Reshaping a minibinder against a MarR family regulator

A tryptophan, the only one in the target's sequence, sits on a helix near the start of the chain and offers its broad ring to our binder. The target is a MarR family transcriptional regulator from Absicoccus, possibly just one domain of it, and the binder has three helices and 65 residues. Every structure and binding effect described here is computed, not measured.

Here is the target: MNEREMFDALYLAKRIWELQPELPSGLSSGSIHILDCIDQLKTKKSVVYVSDISNFLELPRPGITKVIRQLAQMGYIKKIADAKDHRMVQVELTPNGQAVVQKYVTDYFQTIEKKLSNVSETSIHQMAQTIEQIYQVLCKGEK

And here is the starting binder: SMSISEIMREASREAFREAYRIQRERNGGNDEDSIEAAANIDDEEFAAFSLLFFLRLLAERERER

Co-folded model of the target and the binder:
């Protein structure tokens, strides 16, 4: 009976994650979170460079530069040459980039946080640890 | 301590790093291709990584009190 209850709960968890809003055509979850990185850095810095994004994500700069170029081509990012050092490229979100981050990250995560406010954090934490333990046993083939 | 929304944002960053690690292994260590591939992974796969790291970060927050 505990096994059935476990699988029923896991099915519900899958259903919950499927409630995430469908993204705009051509834009992926990974790319949206790069836009969010720029939005977060802007709260801490007056100017955001590509190198700041690379450092914040702890990922190599050349790949970040490529993704930034793609997002700029889609109209979500504006690239600005730095007046003091033209090797440095400033980045800003366009109004479309800001709107995407606001809808699919900021508002979405805050809605989840509000909806979960009456759910015990201890229970959520215990669920998280139990799911991780189950994953290690069943999917990694150990212990 | 971090709010739930802050933990979700951190989990998304960790999910991106994990996607990069997987793509790097597939792409023979090419960073540019691997980050591009990580940015464009399937949304369902990204969501699964995000959930995993969200749960792990929640576990860490409770231990720190």
């Amino acid at each position: 009976m505990n096994e059935r209850e476990m699988f029923d709960a896991l099915y519900l968890a899958k259903r919950i994650w499927e409630l995430q809003p469908e993204l705009p055509s051509g834009l992926s979850s990974g790319s949206i979170h790069i836009l969010d990185c720029i939005d977060q850095l802007k709260t801490k810095k007056s100017v955001v460079y590509v190198s700041d994004i690379s450092n914040f994500l702890e990922l190599p700069r050349p790949g970040i530069t490529k993704v930034i170029r793609q997002l700029a081509q889609m109209g979500y990012i504006k690239k600005i040459a730095d007046a003091k050092d033209h090797r440095m490229v400033q980045v800003e979100l366009t109004p479309n980039g800001q709107a995407v981050v606001q809808k699919y990250v900021t508002d979405y995560f805050q809605t989840i946080e509000k909806k979960l406010s009456n759910v015990s954090e201890t229970s959520i934490h215990q669920m998280a640890q139990t799911i991780e333990q189950i994953y290690q046993v069943l999917c990694k083939g150990e212990k | 301590s971090m709010s739930i929304s802050e933990i979700m944002r951190e989990a998304s960053r960790e999910a991106f790093r994990e996607a990069y690690r997987i793509q790097r292994e597939r792409n023979g260590g090419n960073d540019e291709d691997s980050i591009e591939a990580a940015a464009n992974i399937d949304d369902e796969e990204f969501a699964a990584f995000s959930l995993l790291f969200f749960l792990r970060l929640l576990a860490e927050r409770e231990r720190e009190r």

Each step makes one or two swaps in the best design so far, so a swapped residue always belongs to the binder.

We begin with F46S, in the third helix, where the phenylalanine lies against the target's S29, G30 and H33. In the prediction, this swap appears to compromise binding. The serine variant yields no reliable pose, so we cannot read its contacts. Plausibly, a glycine leaves room on the target's surface that a ring can cover and a serine cannot.

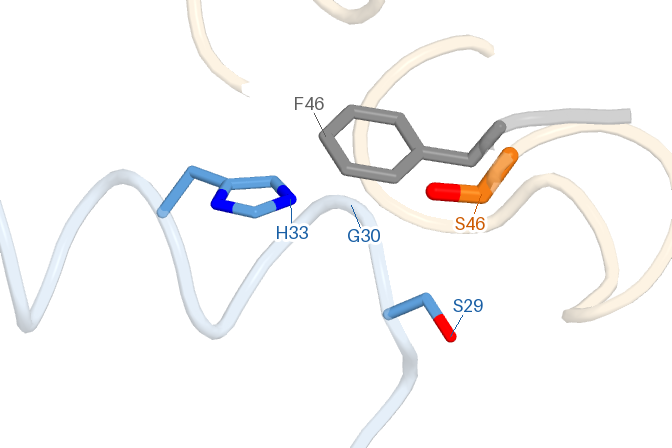
F46S beside target S29, G30 and H33, with the old side chain gray, the new one orange and target residues blue. The close-ups each come from a single predicted structure, whose polar contacts are dashed; the description keeps to bonds found in a majority of the models.

Further along that helix, L55F replaces a leucine resting on target A128 and I131. This binder is predicted to bind about as strongly as the best design so far. The ring keeps those neighbors and also reaches target A13 and M127. The greasy patch seems to accept either side chain without rewarding extra bulk, and the leucine stays.

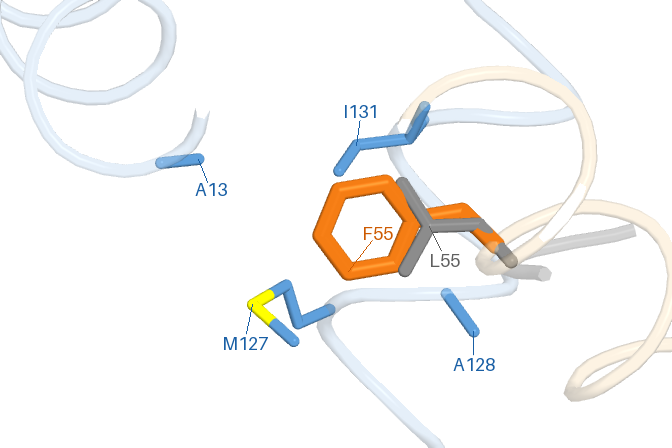
L55F with target A13, M127, A128 and I131.

Next come R9N and E62Q. R9, in the first helix, forms a salt bridge with target D36 and leans on V105 and F109. E62, in the third, touches target H125 and sits near the like charge of E121. When both swaps are introduced, predicted binding declines. Q62 hydrogen-bonds to H125, while N9 keeps only F109. Losing the arginine's reach and charge may outweigh any relief from repulsion, though we cannot separate the swaps.

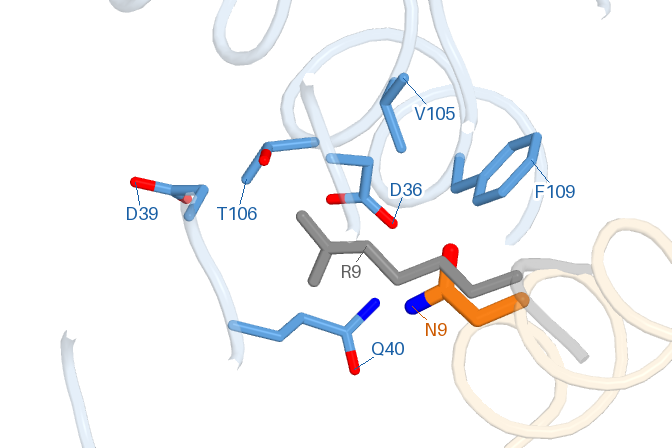
R9N with target D36, D39, Q40, V105, T106 and F109.

In the second helix, I35V trims one carbon from a side chain that meets target L59, P60 and G63. If this swap is made, binding is expected to be far better. Valine touches the same residues, but nearby the binder's A39 gains a backbone hydrogen bond to target G30, and its N40 bonds to target S28. Perhaps the smaller side chain lets the helix settle closer. We carry V35 forward.

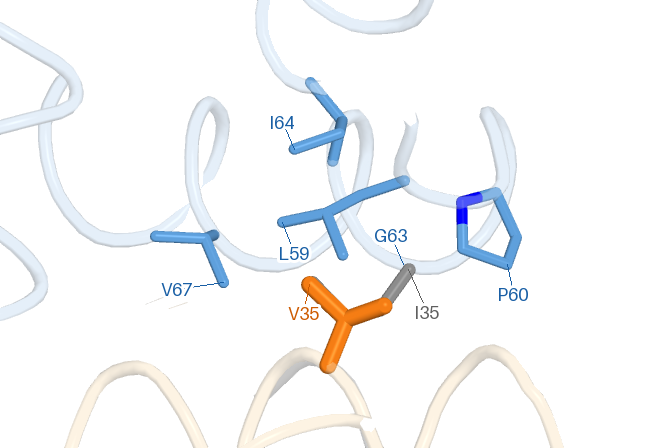
I35V with target L59, P60, G63, I64 and V67.

Back in the first helix we have S12Q and R17Y. The serine touches target H33, and the arginine hydrogen-bonds to the backbone of target F56 and L57 while brushing E58. One would expect this variant to bind about as tightly as the best design so far. Q12 stays on H33, and Y17 gives up the hydrogen bonds to lie on target L59. A new salt bridge from binder R13 to target E58 may help compensate. Neither swap is kept.

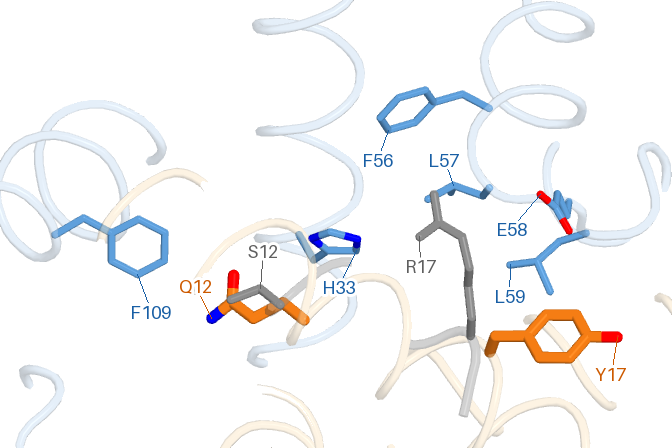
R17Y and S12Q with target H33, F56, L57, E58, L59 and F109.

Now we return to the phenylalanine over target S29, G30 and H33, this time with F46M. As modeled, it appears to impair binding. Methionine retains only S29, and other contacts slip away, including binder L55 on target A128. Taken with the serine result, this suggests that the spot needs a broad, flat ring, and that greasiness alone is not enough.

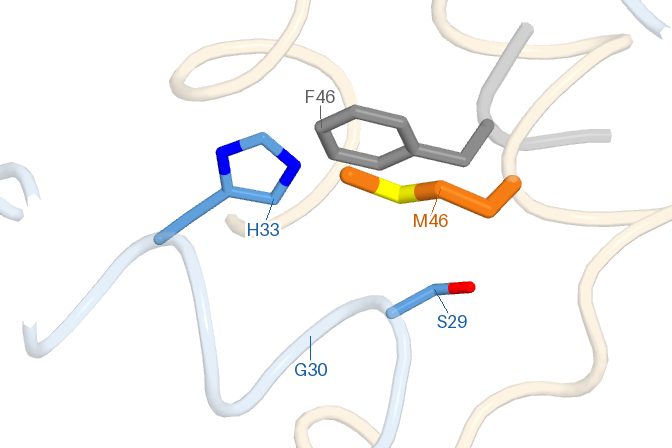
F46M with target S29, G30 and H33.

The next step pairs D31E, in the second helix, with E62A. The aspartate touches target P60, and the glutamate still lies on target H125, near E121. By the calculations, the pair appears to be neutral. E31 stays on P60, and A62 meets H125 and Q129 without the charge conflict. However, binder R56 loses its salt bridge to target E132, so gains and losses may cancel. We keep neither.

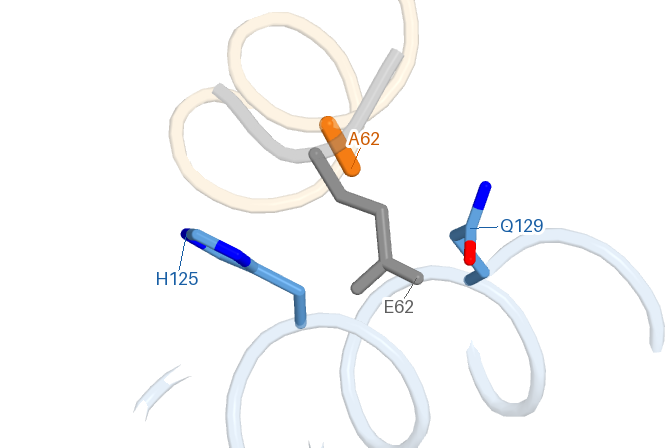
E62A with target H125 and Q129, the old binder laid onto the new pose.

E44H and R61N remove charges from the third helix. E44 pairs with target K14 but also sits near target E18, while R61 forms a salt bridge with target E121. The resulting binder is predicted to bind about as strongly as before. H44 only grazes E18, and N61 finds no lasting partner. These salt bridges may be worth little, as is common where water competes for charges. The design stays as it is.

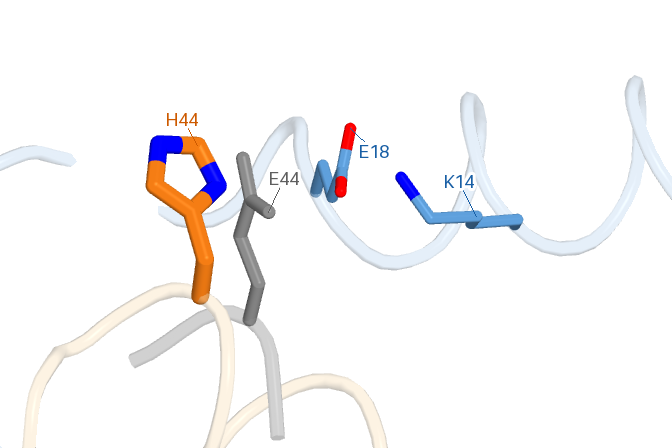
E44H with target K14 and E18.

Now E62A comes with S12N, so we are changing the glutamate near target E121 and H125 along with the serine on target H33. With these swaps in place, predicted binding improves. N12 still lies against H33, and A62 touches H125 and Q129. Removing a repulsion could help, as could a snugger fit at the histidine. E62A gave no net gain with its earlier partner, but neither swap is tested alone, so the credit belongs to the pair. Both go forward.

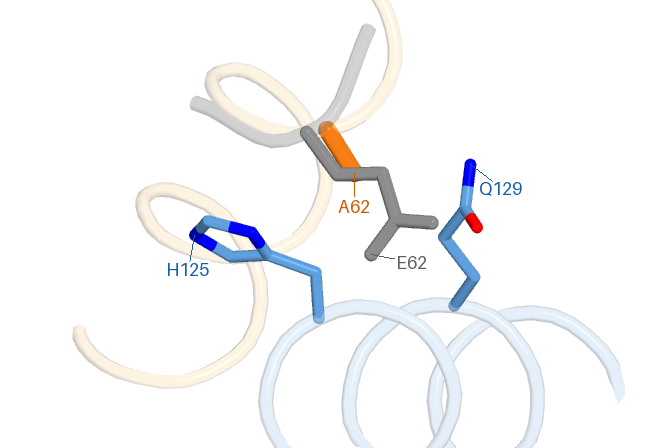
E62A with target H125 and Q129, the old binder laid onto the new pose.

Consider I4V and N40Q. I4, early in the first helix, rests on target E113, and N40, in the second, hydrogen-bonds to target S28. If both swaps are made, binding is likely to be poorer. V4 keeps its contact, but Q40 only skims target S28, S31 and Q70, and binder A39 loses its backbone bond to target G30. Glutamine may be too long for this polar contact, although the valine could contribute too.

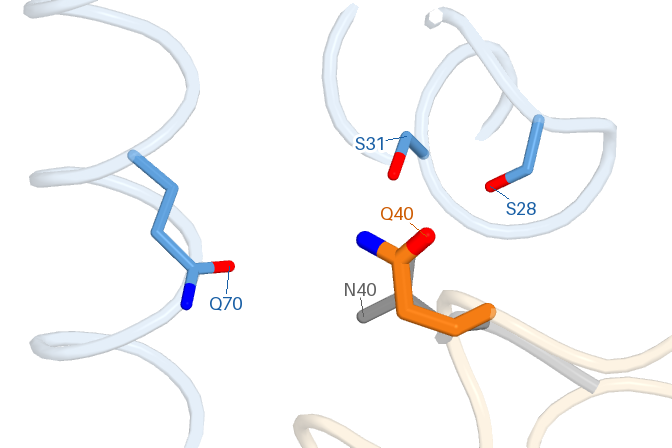
N40Q with target S28, S31 and Q70.

Then we have E36V and A47G. E36, in the second helix, makes a salt bridge with target K66 and a hydrogen bond with Q70. A47, in the third, hydrogen-bonds through its backbone to W17, the target's tryptophan. We would expect this variant to bind about as tightly as the best design so far. G47 preserves that bond, which needs no side chain, and V36 lies against K66 and V67. Nonpolar contact may stand in for the lost polar links. Neither swap is adopted.

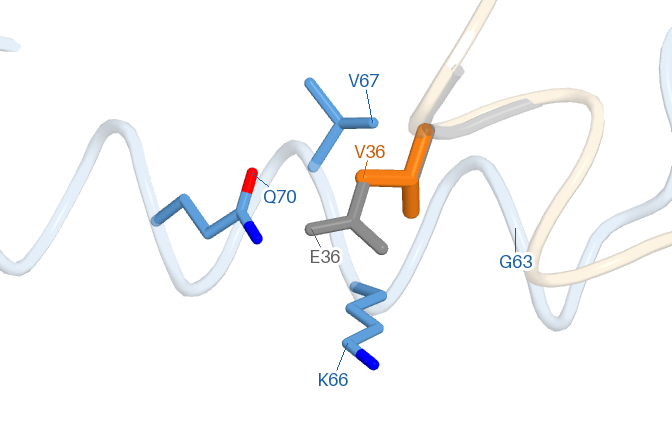
E36V with target G63, K66, V67 and Q70.

M8Q and A39L follow. The methionine, in the first helix, rests on target F109. The alanine, in the second, touches target V67 and bonds through its backbone to S28 and G30. Modeled together, these swaps appear to impair binding severely. Q8 touches target W17 and F109, and L39 adds side-chain contact with G30 and I34, while binder F16 loses its hold on target I34 and L59. The leucine may crowd that space, or a polar amide may sit poorly between aromatic rings.

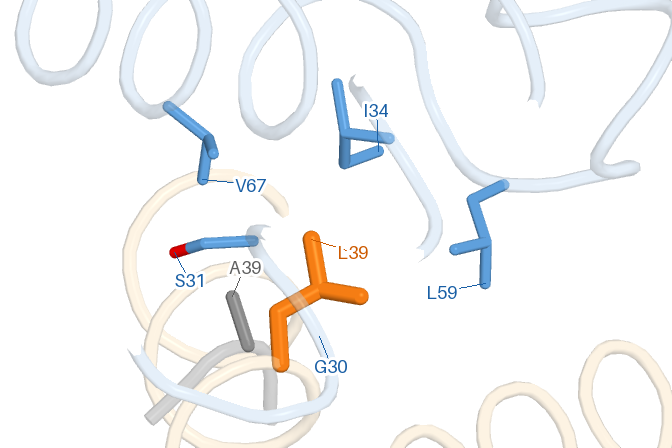
A39L with target G30, S31, I34, L59 and V67.

L52R puts a charge on the third helix, replacing a leucine that has no persistent contact with the target. According to the prediction, it appears to be neutral. The arginine finds no regular partner either, which suggests that this position lies outside the working interface. We keep the leucine.

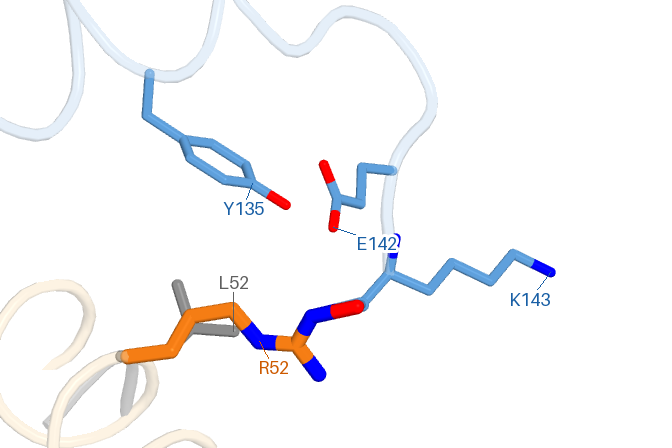
L52R with target Y135, E142 and K143.

Next we evaluate M8N, again at the methionine on target F109, together with D33F, which removes the second helix's aspartate from its salt bridge with target K66. This binder is predicted to bind far more weakly. N8 still touches F109, but F33 makes no sustained contact, and binder R9 comes off F109. Both polar replacements of M8 accompany large losses, hinting that this position should be hydrophobic, though each comes with a second swap.

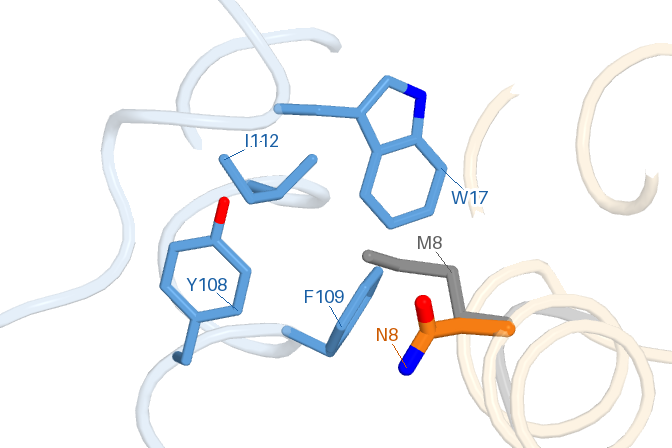
M8N with target W17, Y108, F109 and I112.

E36V now joins F16L. The glutamate engages target K66 and Q70, and the phenylalanine, in the first helix, spans target G30, I34 and L59. When these swaps are introduced, computed binding improves. L16 touches only G30, and V36 again lies on K66 and V67. Elsewhere, binder M8 regains contact with target W17 and binder N12 hydrogen-bonds to target H33, while binder D33 loses its salt bridge. Smaller side chains may let the neighbors seat better, but the contacts do not clearly explain the gain. We carry both forward.

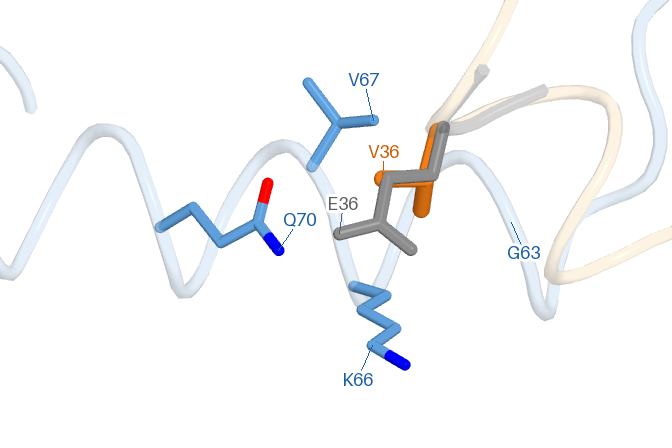
E36V with target G63, K66, V67 and Q70.

A59V enlarges an alanine in the third helix that touches target A128, Q129 and E132. With this swap, binding is likely to be comparable. Valine keeps A128 and Q129 but not E132, and binder L58 picks up target H125. The extra bulk seems merely to shuffle contacts, so the alanine stays.

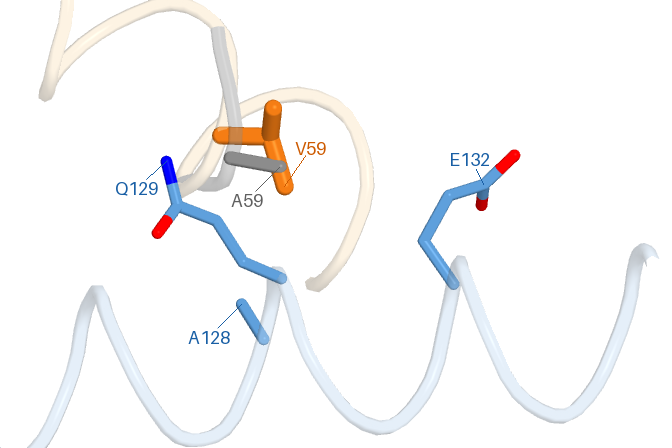
A59V with target A128, Q129 and E132.

The best design overall carries S12N, F16L, I35V, E36V and E62A. It is predicted to bind far better than the starting design, with a confidently modeled interface.

Its sequence is: SMSISEIMREANREALREAYRIQRERNGGNDEDSVVAAANIDDEEFAAFSLLFFLRLLAERARER

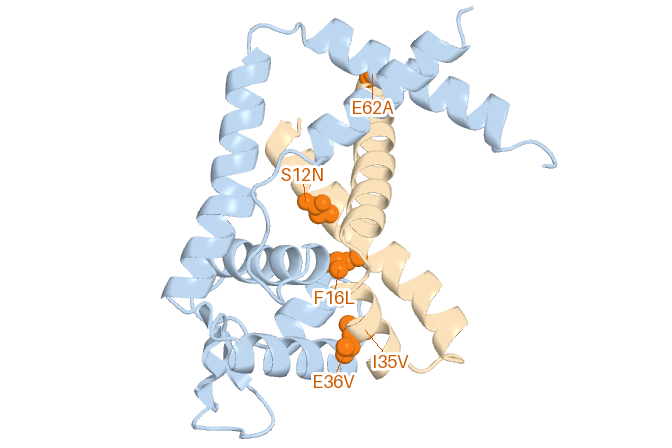
The whole final complex, with the target pale blue, the binder pale orange and side chains that differ from the start as orange spheres.

So what does this target want? The predictions most clearly favor an aromatic ring at binder position 46, over target S29, G30 and H33, and a compact valine at 35, against target L59, P60 and G63. Around those, judging from paired swaps, they favor methionine at 8 by target F109 and W17, arginine at 9 for target D36, alanine at 39, and asparagine at 40 for target S28. Asparagine at 12 with alanine at 62, and leucine at 16 with valine at 36, are favored as pairs. The binder's S50, L51 and F54 also cover the tryptophan, though no step tests them.

What the predictions discourage is giving up the ring at 46 and, more tentatively, making 8 polar, shortening 9, or enlarging 39 or 40. Extra bulk at 55 or 59 brings no predicted gain. Here, a close fit seems to count for more than bigger side chains or plentiful salt bridges.